# Side-chain swaps in a nanobody against human neudesin

The target was the cytochrome b5 heme-binding domain of human neudesin.

Target sequence: VRLFTEEELARYGGEEEDQPIYLAVKGVVFDVTSGKEFYGRGAPYNALTGKDSTRGVAKMSLDPADLTHDTTGLTAKELEALDEVF

Starting nanobody, numbered sequentially along the chain: EVQLVESGGGLVQPGRSLTLSCAASGFTGTFNAMGWYRQAPGKQRELVAAILDRITAYADSVKGRFTISRDNAKNSIYLQMNSLRPEDTALYYCAAHSFSGEGDSFYWGQGTQVTVSS

Folding the sequences together gives this model.
């Protein structure tokens, strides 16, 4: 099991073609490199990469304020959404 | 063998609607992301709509006119295309990606043609 600091993870946000692309949800890091069409530079879900995007997934949101691991203030319904997937 | 098969394309007049479908076969898991891309002659392939879990994304040129939806039970996505314009003419491709199984996998379909013309 490899642990990533926030700084290490930030290097893998799809900016470099020869680097892997990672994203994290609920502290679990996923390798999404083969999905560059969805996660690469300029792709629709690039904003989720290089960080723990738990809040954004729970809220179904790509707003910059939601691109964080922080679950403070989430409703019971949003917290349940986290348990369904990933 | 995994295949994505698009259907629903055709020739339609401006202002009309079409529904595209994409069904996956031969895949035993669930895709994390699925979406629609299109390529017109002489142009680069571009995003139309995507869905990741429940997060949808749309190209600006189609917002308000196109709606992506997903049926997980059938491993299928759909694209409802309303108020079609000549500039929507393109070959429409389904794409799908899984990263939660043993190996991550990305697939394209073969495409379905949409032609909007008088």
């Amino acid at each position: 099991v490899r642990l990533f600091t926030e700084e290490e993870l930030a290097r893998y946000g799809g900016e470099e073609e020869d680097q892997p692309i990672y994203l994290a949800v609920k502290g679990v890091v996923f390798d999404v490199t083969s999905g560059k069409e969805f996660y690469g530079r300029g792709a629709p879900y690039n904003a989720l990469t290089g960080k723990d995007s738990t809040r954004g997934v729970a809220k179904m949101s790509l707003d910059p304020a939601d691109l964080t691991h922080d679950t403070t203030g989430l409703t019971a319904k949003e917290l349940e959404a986290l348990d369904e997937v990933f | 063998e995994v295949q994505l098969v698009e259907s629903g394309g055709g020739l339609v007049q401006p202002g009309r609607s079409l529904t595209l479908s994409c069904a996956a076969s031969g895949f035993t898991g669930t895709f994390n992301a699925m979406g629609w891309y299109r390529q017109a002659p002489g142009k680069q392939r571009e995003l139309v709509a995507a869905i990741l879990d429940r997060i949808t994304a749309y190209a600006d040129s189609v917002k308000g006119r196109f709606t992506i939806s997903r049926d997980n039970a059938k491993n299928s996505i759909y694209l409802q295309m309303n108020s079609l314009r000549p500039e929507d003419t393109a070959l429409y491709y389904c794409a799908a990606h899984s990263f939660s199984g043993e190996g991550d996998s990305f697939y394209w379909g073969q495409g379905t043609q949409v032609t909007v013309s008088s």

All structures and binding effects were predicted by computation, and none was measured.

## 1. Ala57 to Tyr and His97 to Asn

The starting nanobody was the first reference. Its Ala57, in CDR2, grazed target Pro44 and Tyr45. Its His97, in CDR3, lay against target Val32, Phe38 and Tyr39 and hydrogen-bonded to Ser34 and the Gly35 backbone.

Swapping both left the modelled interaction about level, and the reference stayed. Tyr57 fitted more closely, while Asn97 kept the Ser34 bond but lost Val32, Tyr39 and the Gly35 bond. A gain may have offset a loss.

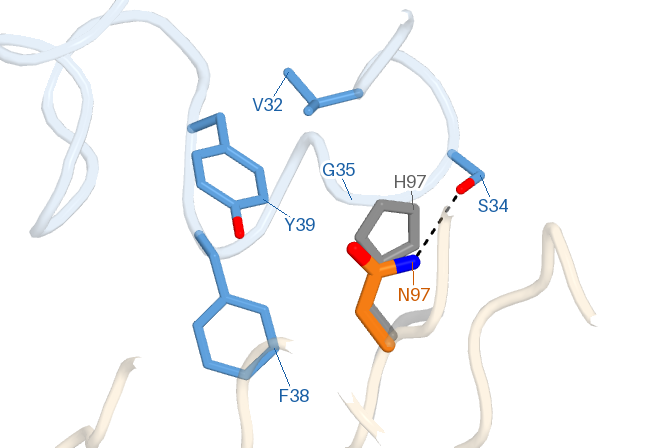
His97 (gray) to Asn (orange), with target Val32, Ser34, Gly35, Phe38 and Tyr39 in blue. The close-ups each come from a single predicted structure, whose polar contacts are dashed; a bond that most other predictions lack is treated as absent in the text.

## 2. Ala50 to Tyr and Arg54 to Tyr

In CDR2, Ala50 touched target Phe38 and made a backbone hydrogen bond to Tyr45, while Arg54 rested on target Met60. The calculation heavily disfavored this variant, which was discarded. No reliable pose emerged. Tyrosine may have crowded position 50, but neither swap was tested alone.

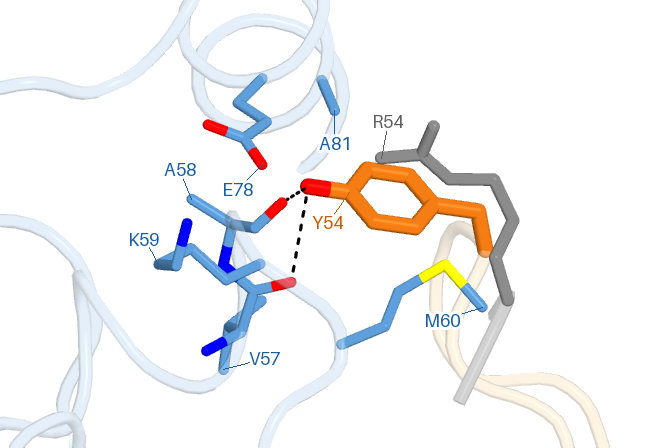
Arg54 to Tyr, near target Val57, Met60, Glu78 and Ala81.

## 3. Met34 to Leu and Ala95 to Leu

Met34 in CDR1 brushed target Phe38, which Ala95 in CDR3 contacted more fully. The variant roughly tied with the reference and was dropped. Leu34 remained peripheral, and Leu95 added target Glu37. Losses elsewhere, including the bond from His97 to target Gly35, may have cancelled any benefit.

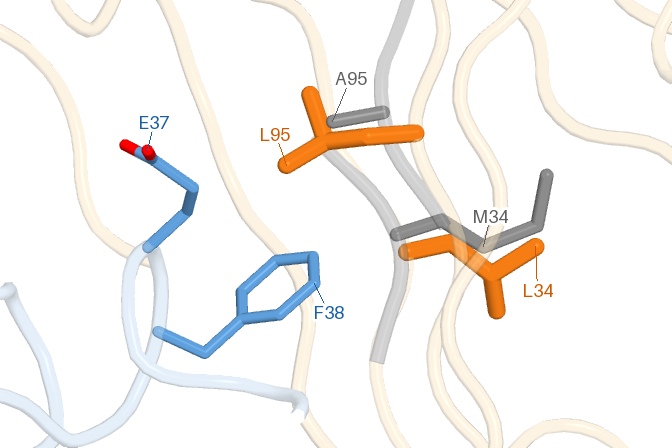
Ala95 to Leu and Met34 to Leu, with target Glu37 and Phe38.

## 4. Ala57 to Met

Ala57 made only glancing contact with target Pro44 and Tyr45. With methionine, the modelled interaction got stronger, and this variant became the reference. Met57 settled against both residues and reached target Leu62, suggesting that its flexible chain covered nonpolar surface beyond alanine's reach.

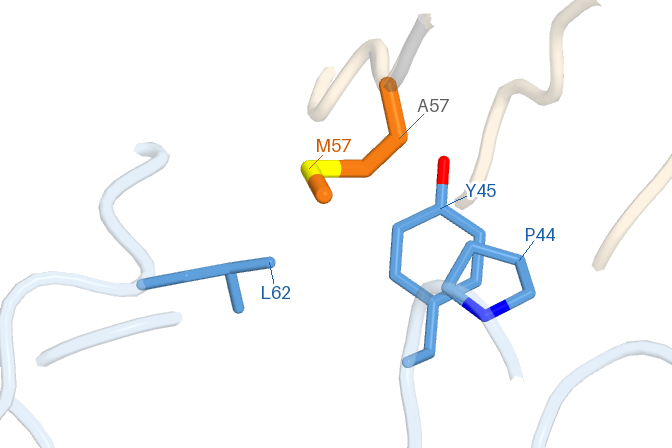
Ala57 to Met, with target Pro44, Tyr45 and Leu62.

## 5. Ser105 to Ala

Ser105 in CDR3 lightly touched target Ser34. The calculation was indifferent to the swap, so serine stayed. Ala105 was equally marginal, implying that the hydroxyl mattered little. New contacts elsewhere with target Phe30 and Phe86 brought no evident advantage.

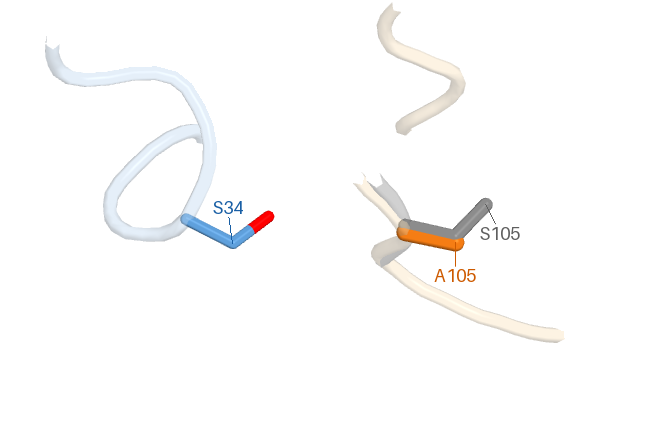
Ser105 to Ala, beside target Ser34.

## 6. Asp53 to Leu

Asp53 in CDR2 lay against target Val85. Leucine was about equivalent by the score and was not adopted. It touched target Glu84 as well as Val85, but the added contact, accompanied by small shifts elsewhere, gave no net gain.

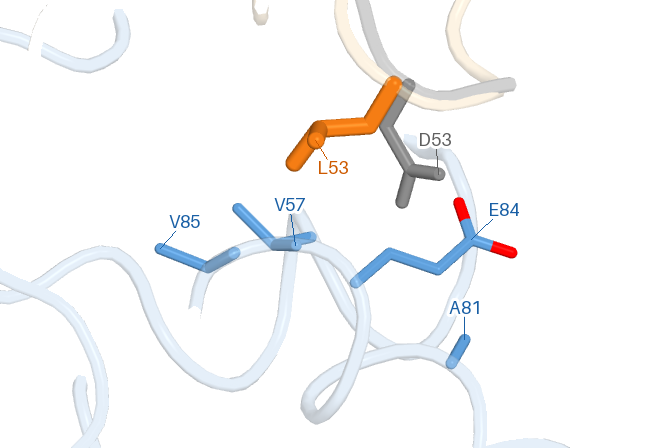
Asp53 to Leu, with target Val57, Ala81, Glu84 and Val85.

## 7. Asp53 to Ile

The same aspartate beside target Val85 was next swapped for isoleucine. This variant was slightly favored and became the reference. Ile53 contacted target Glu84 and Val85, while binder Leu52, Arg54 and Phe99 gained contacts. Removing a negative charge near Glu84 seemed an incomplete explanation, since leucine had done that too. Shape may have supplied the small difference.

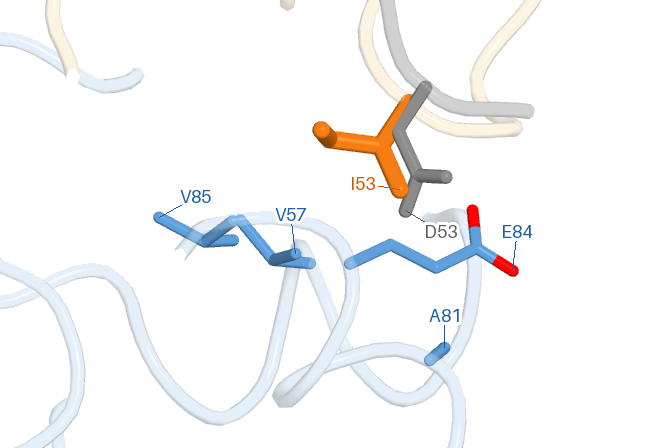
Asp53 to Ile, with target Val57, Ala81, Glu84 and Val85.

## 8. Met57 to Ala and Gly101 to Ile

Met57 covered target Pro44, Tyr45 and Leu62, whereas Gly101 in CDR3 had no consistent partner. The pair of swaps proved superior by the score, and both were carried forward.

Ala57 retained only Tyr45, and Ile101 met target Phe30. Since methionine had earlier beaten alanine, the new hydrophobic contact was a plausible source of the gain, although no variant isolated it.

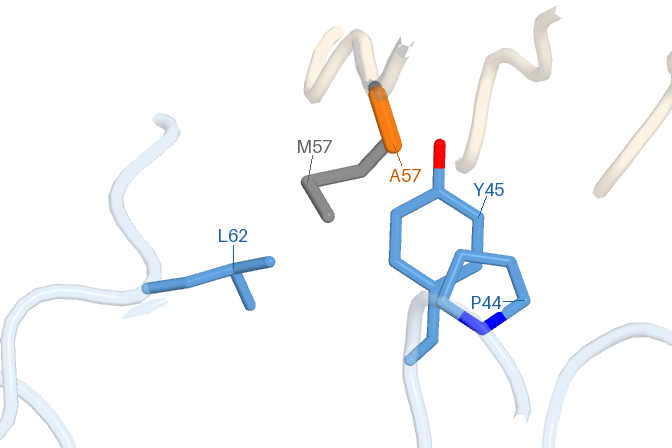
Met57 to Ala, with target Pro44, Tyr45 and Leu62.

## 9. Ser100 to Tyr and Asp104 to Asn

In CDR3, Ser100 skimmed target Phe30. Asp104 sat near the like-charged target Asp31 and hydrogen-bonded to Ser34 and the backbone of Thr33 and Ser34. The modelled interaction got weaker, and the reference stood.

Tyr100 engaged target Phe30, Phe86 and the Val85 backbone, but Asn104 made no lasting contact. Losing the aspartate's hydrogen bonds may have outweighed both these gains and any relief of repulsion, though either swap could have caused the shift.

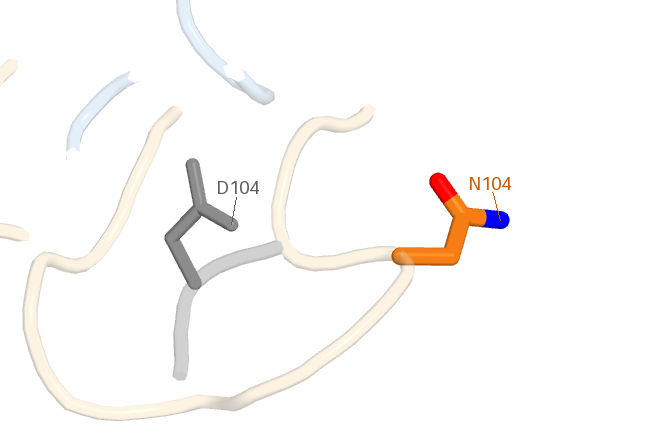
Asp104 to Asn, with the old binder overlaid on the new pose and no target residue near enough to draw.

## 10. Ala33 to Arg and Leu52 to Met

Ala33 in CDR1 touched target Phe38. Leu52 in CDR2 contacted target Tyr39 and Tyr45, bonding to the latter through its backbone. Far inferior by the score, the variant was rejected. It could not be placed confidently, so the cause remained uncertain. A long, charged arginine might fit poorly against Phe38.

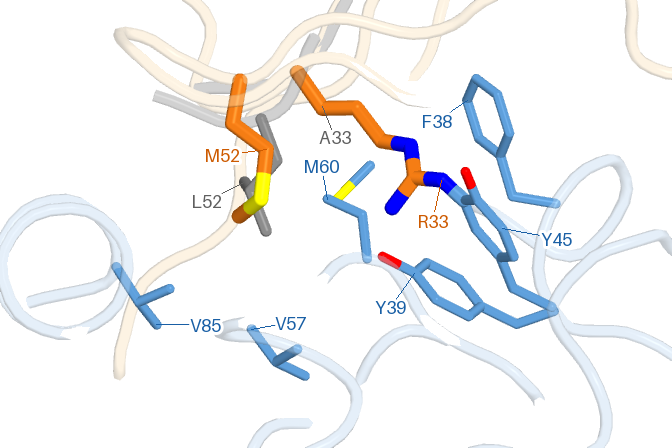
Leu52 to Met and Ala33 to Arg, with the old binder overlaid on the new pose near target Phe38, Tyr39 and Tyr45.

## 11. Ala50 to Val

Ala50 sat against target Phe38 and Tyr45. Valine made little difference to the modelled interaction and was not kept. It preserved the backbone bond and added target Pro44, while binder Ala57 lost Tyr45. The site apparently tolerated modest enlargement without rewarding it.

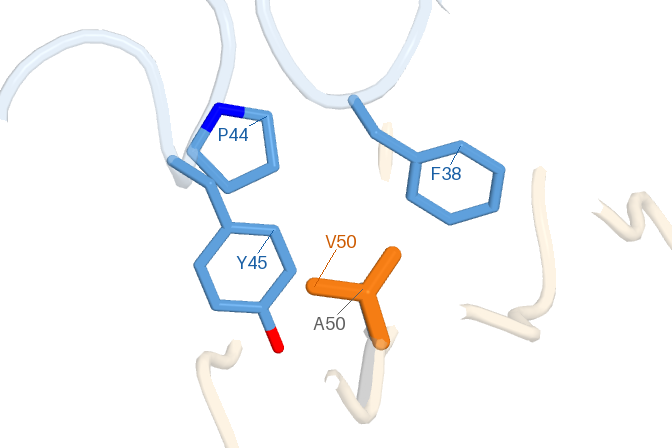
Ala50 to Val, with target Phe38, Pro44 and Tyr45.

## 12. Ile53 to Gly

Ile53 leaned on target Glu84 and Val85. The calculation disfavored glycine, so isoleucine stayed. Gly53 scarcely reached Glu84, binder Arg54 lost its salt bridge to that residue, and Leu52 lost target Tyr39. A side chain here probably helped to support the neighboring loop residues.

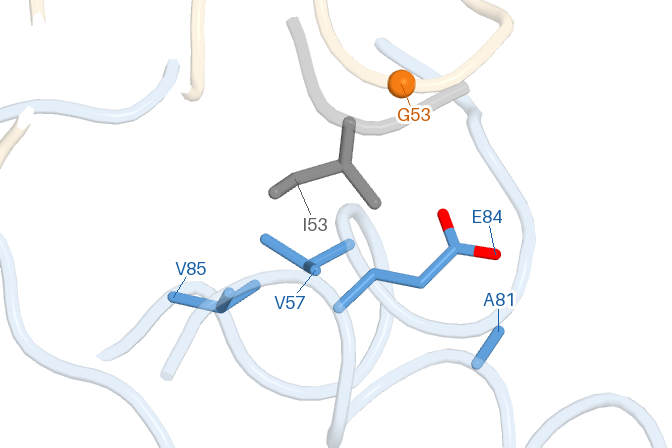
Ile53 to Gly, with target Val57, Ala81, Glu84 and Val85.

## 13. Phe99 to Trp

Phe99 in CDR3 nestled among target Phe30, Val32 and Val85. Tryptophan weakened the modelled interaction and was set aside. It kept those partners and added target Tyr39, but binder His97 lost its hydrogen bonds to Ser34 and Gly35. The larger ring may have nudged the histidine out of position.

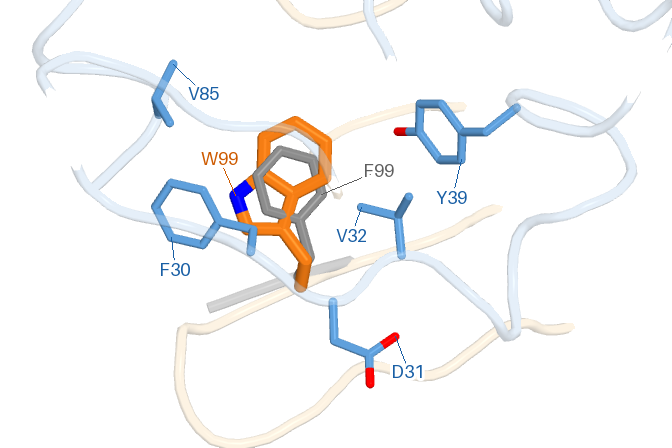
Phe99 to Trp, with target Phe30, Val32, Tyr39 and Val85.

## 14. Ile53 to Leu

Ile53, still against target Glu84 and Val85, was swapped for its isomer. The calculation favored this variant, making it the reference. Leu53 now contacted target Met60 instead, unlike the leucine in variant 6. The intervening swaps at binder positions 57 and 101 may have allowed this different hydrophobic fit.

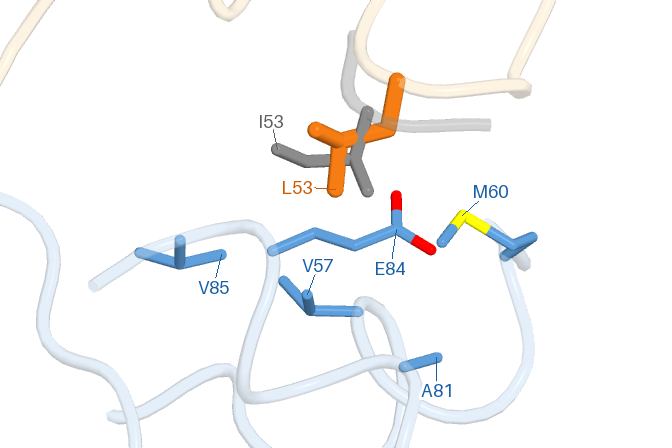
Ile53 to Leu, with target Met60, Glu84 and Val85.

## 15. Thr56 to Met

Thr56 in CDR2 only brushed target Tyr45. The score hardly moved, and threonine was retained. Met56 made the same faint contact, suggesting that extra length found nothing useful here.

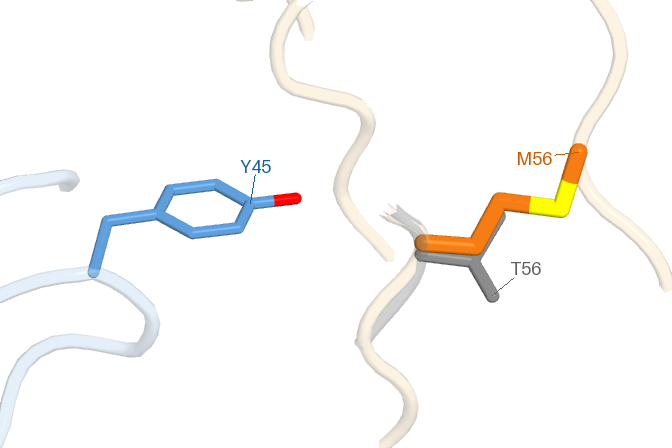
Thr56 to Met, beside target Tyr45.

## 16. Leu52 to Phe

Leu52 lay against target Tyr39 and Tyr45. Phenylalanine was neither favored nor disfavored, leaving the reference unchanged. The ring added target Leu48, but His97 lost its bond to target Gly35 and Ile101 left target Phe30, perhaps an even trade.

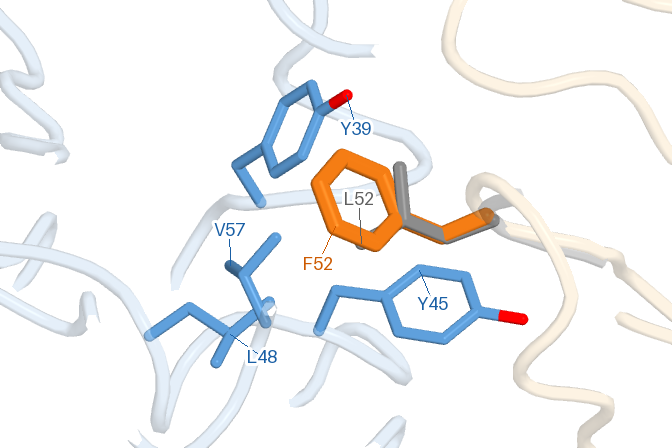
Leu52 to Phe, with target Tyr39, Tyr45, Leu48 and Val57.

## 17. Arg54 to Asn

Arg54 rested on target Met60 and formed a salt bridge with Glu84. With asparagine, the modelled interaction became much weaker, so arginine stayed. Asn54 still touched Met60, but the bridge vanished, Leu53 lost target Met60 and Phe99 lost target Val85. Arginine's reach and charge probably helped hold this region together.

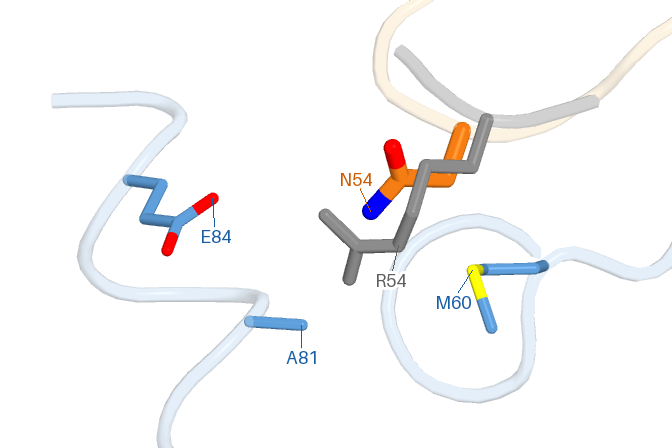
Arg54 to Asn, with target Met60, Ala81 and Glu84.

## The resulting design

Variant 14 was the best overall, far superior to the start by the score, with a confidently predicted interface. Because position 57 had reverted, it differed from the start only by Asp53 to Leu and Gly101 to Ile.

Final sequence: EVQLVESGGGLVQPGRSLTLSCAASGFTGTFNAMGWYRQAPGKQRELVAAILLRITAYADSVKGRFTISRDNAKNSIYLQMNSLRPEDTALYYCAAHSFSIEGDSFYWGQGTQVTVSS

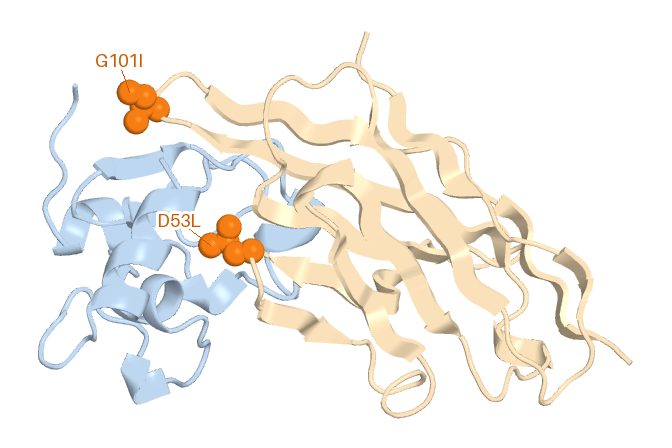
The final complex, with the target pale blue, the binder pale orange and its Leu53 and Ile101 side chains as orange spheres.

## What the target asked of a binder

The predictions favored a CDR2 whose backbone hydrogen-bonded to target Tyr45, with a small side chain at 50, a hydrophobic one at 52, leucine at 53 against target Met60, and arginine at 54 reaching target Glu84.

In CDR3, they favored Phe99 and Ile101 on the nonpolar patch around target Phe30, with His97 and Asp104 hydrogen-bonding along target Thr33 to Gly35. Binder Ala33, Ala95 and Phe106 surrounded target Phe38.

The calculation argued against glycine at 53, asparagine at 54 and tryptophan at 99. Bulky residues at 33 or 50 and loss of Asp104 also looked risky, though only from paired swaps. Extra contact was seldom rewarded when it cost existing hydrogen bonds.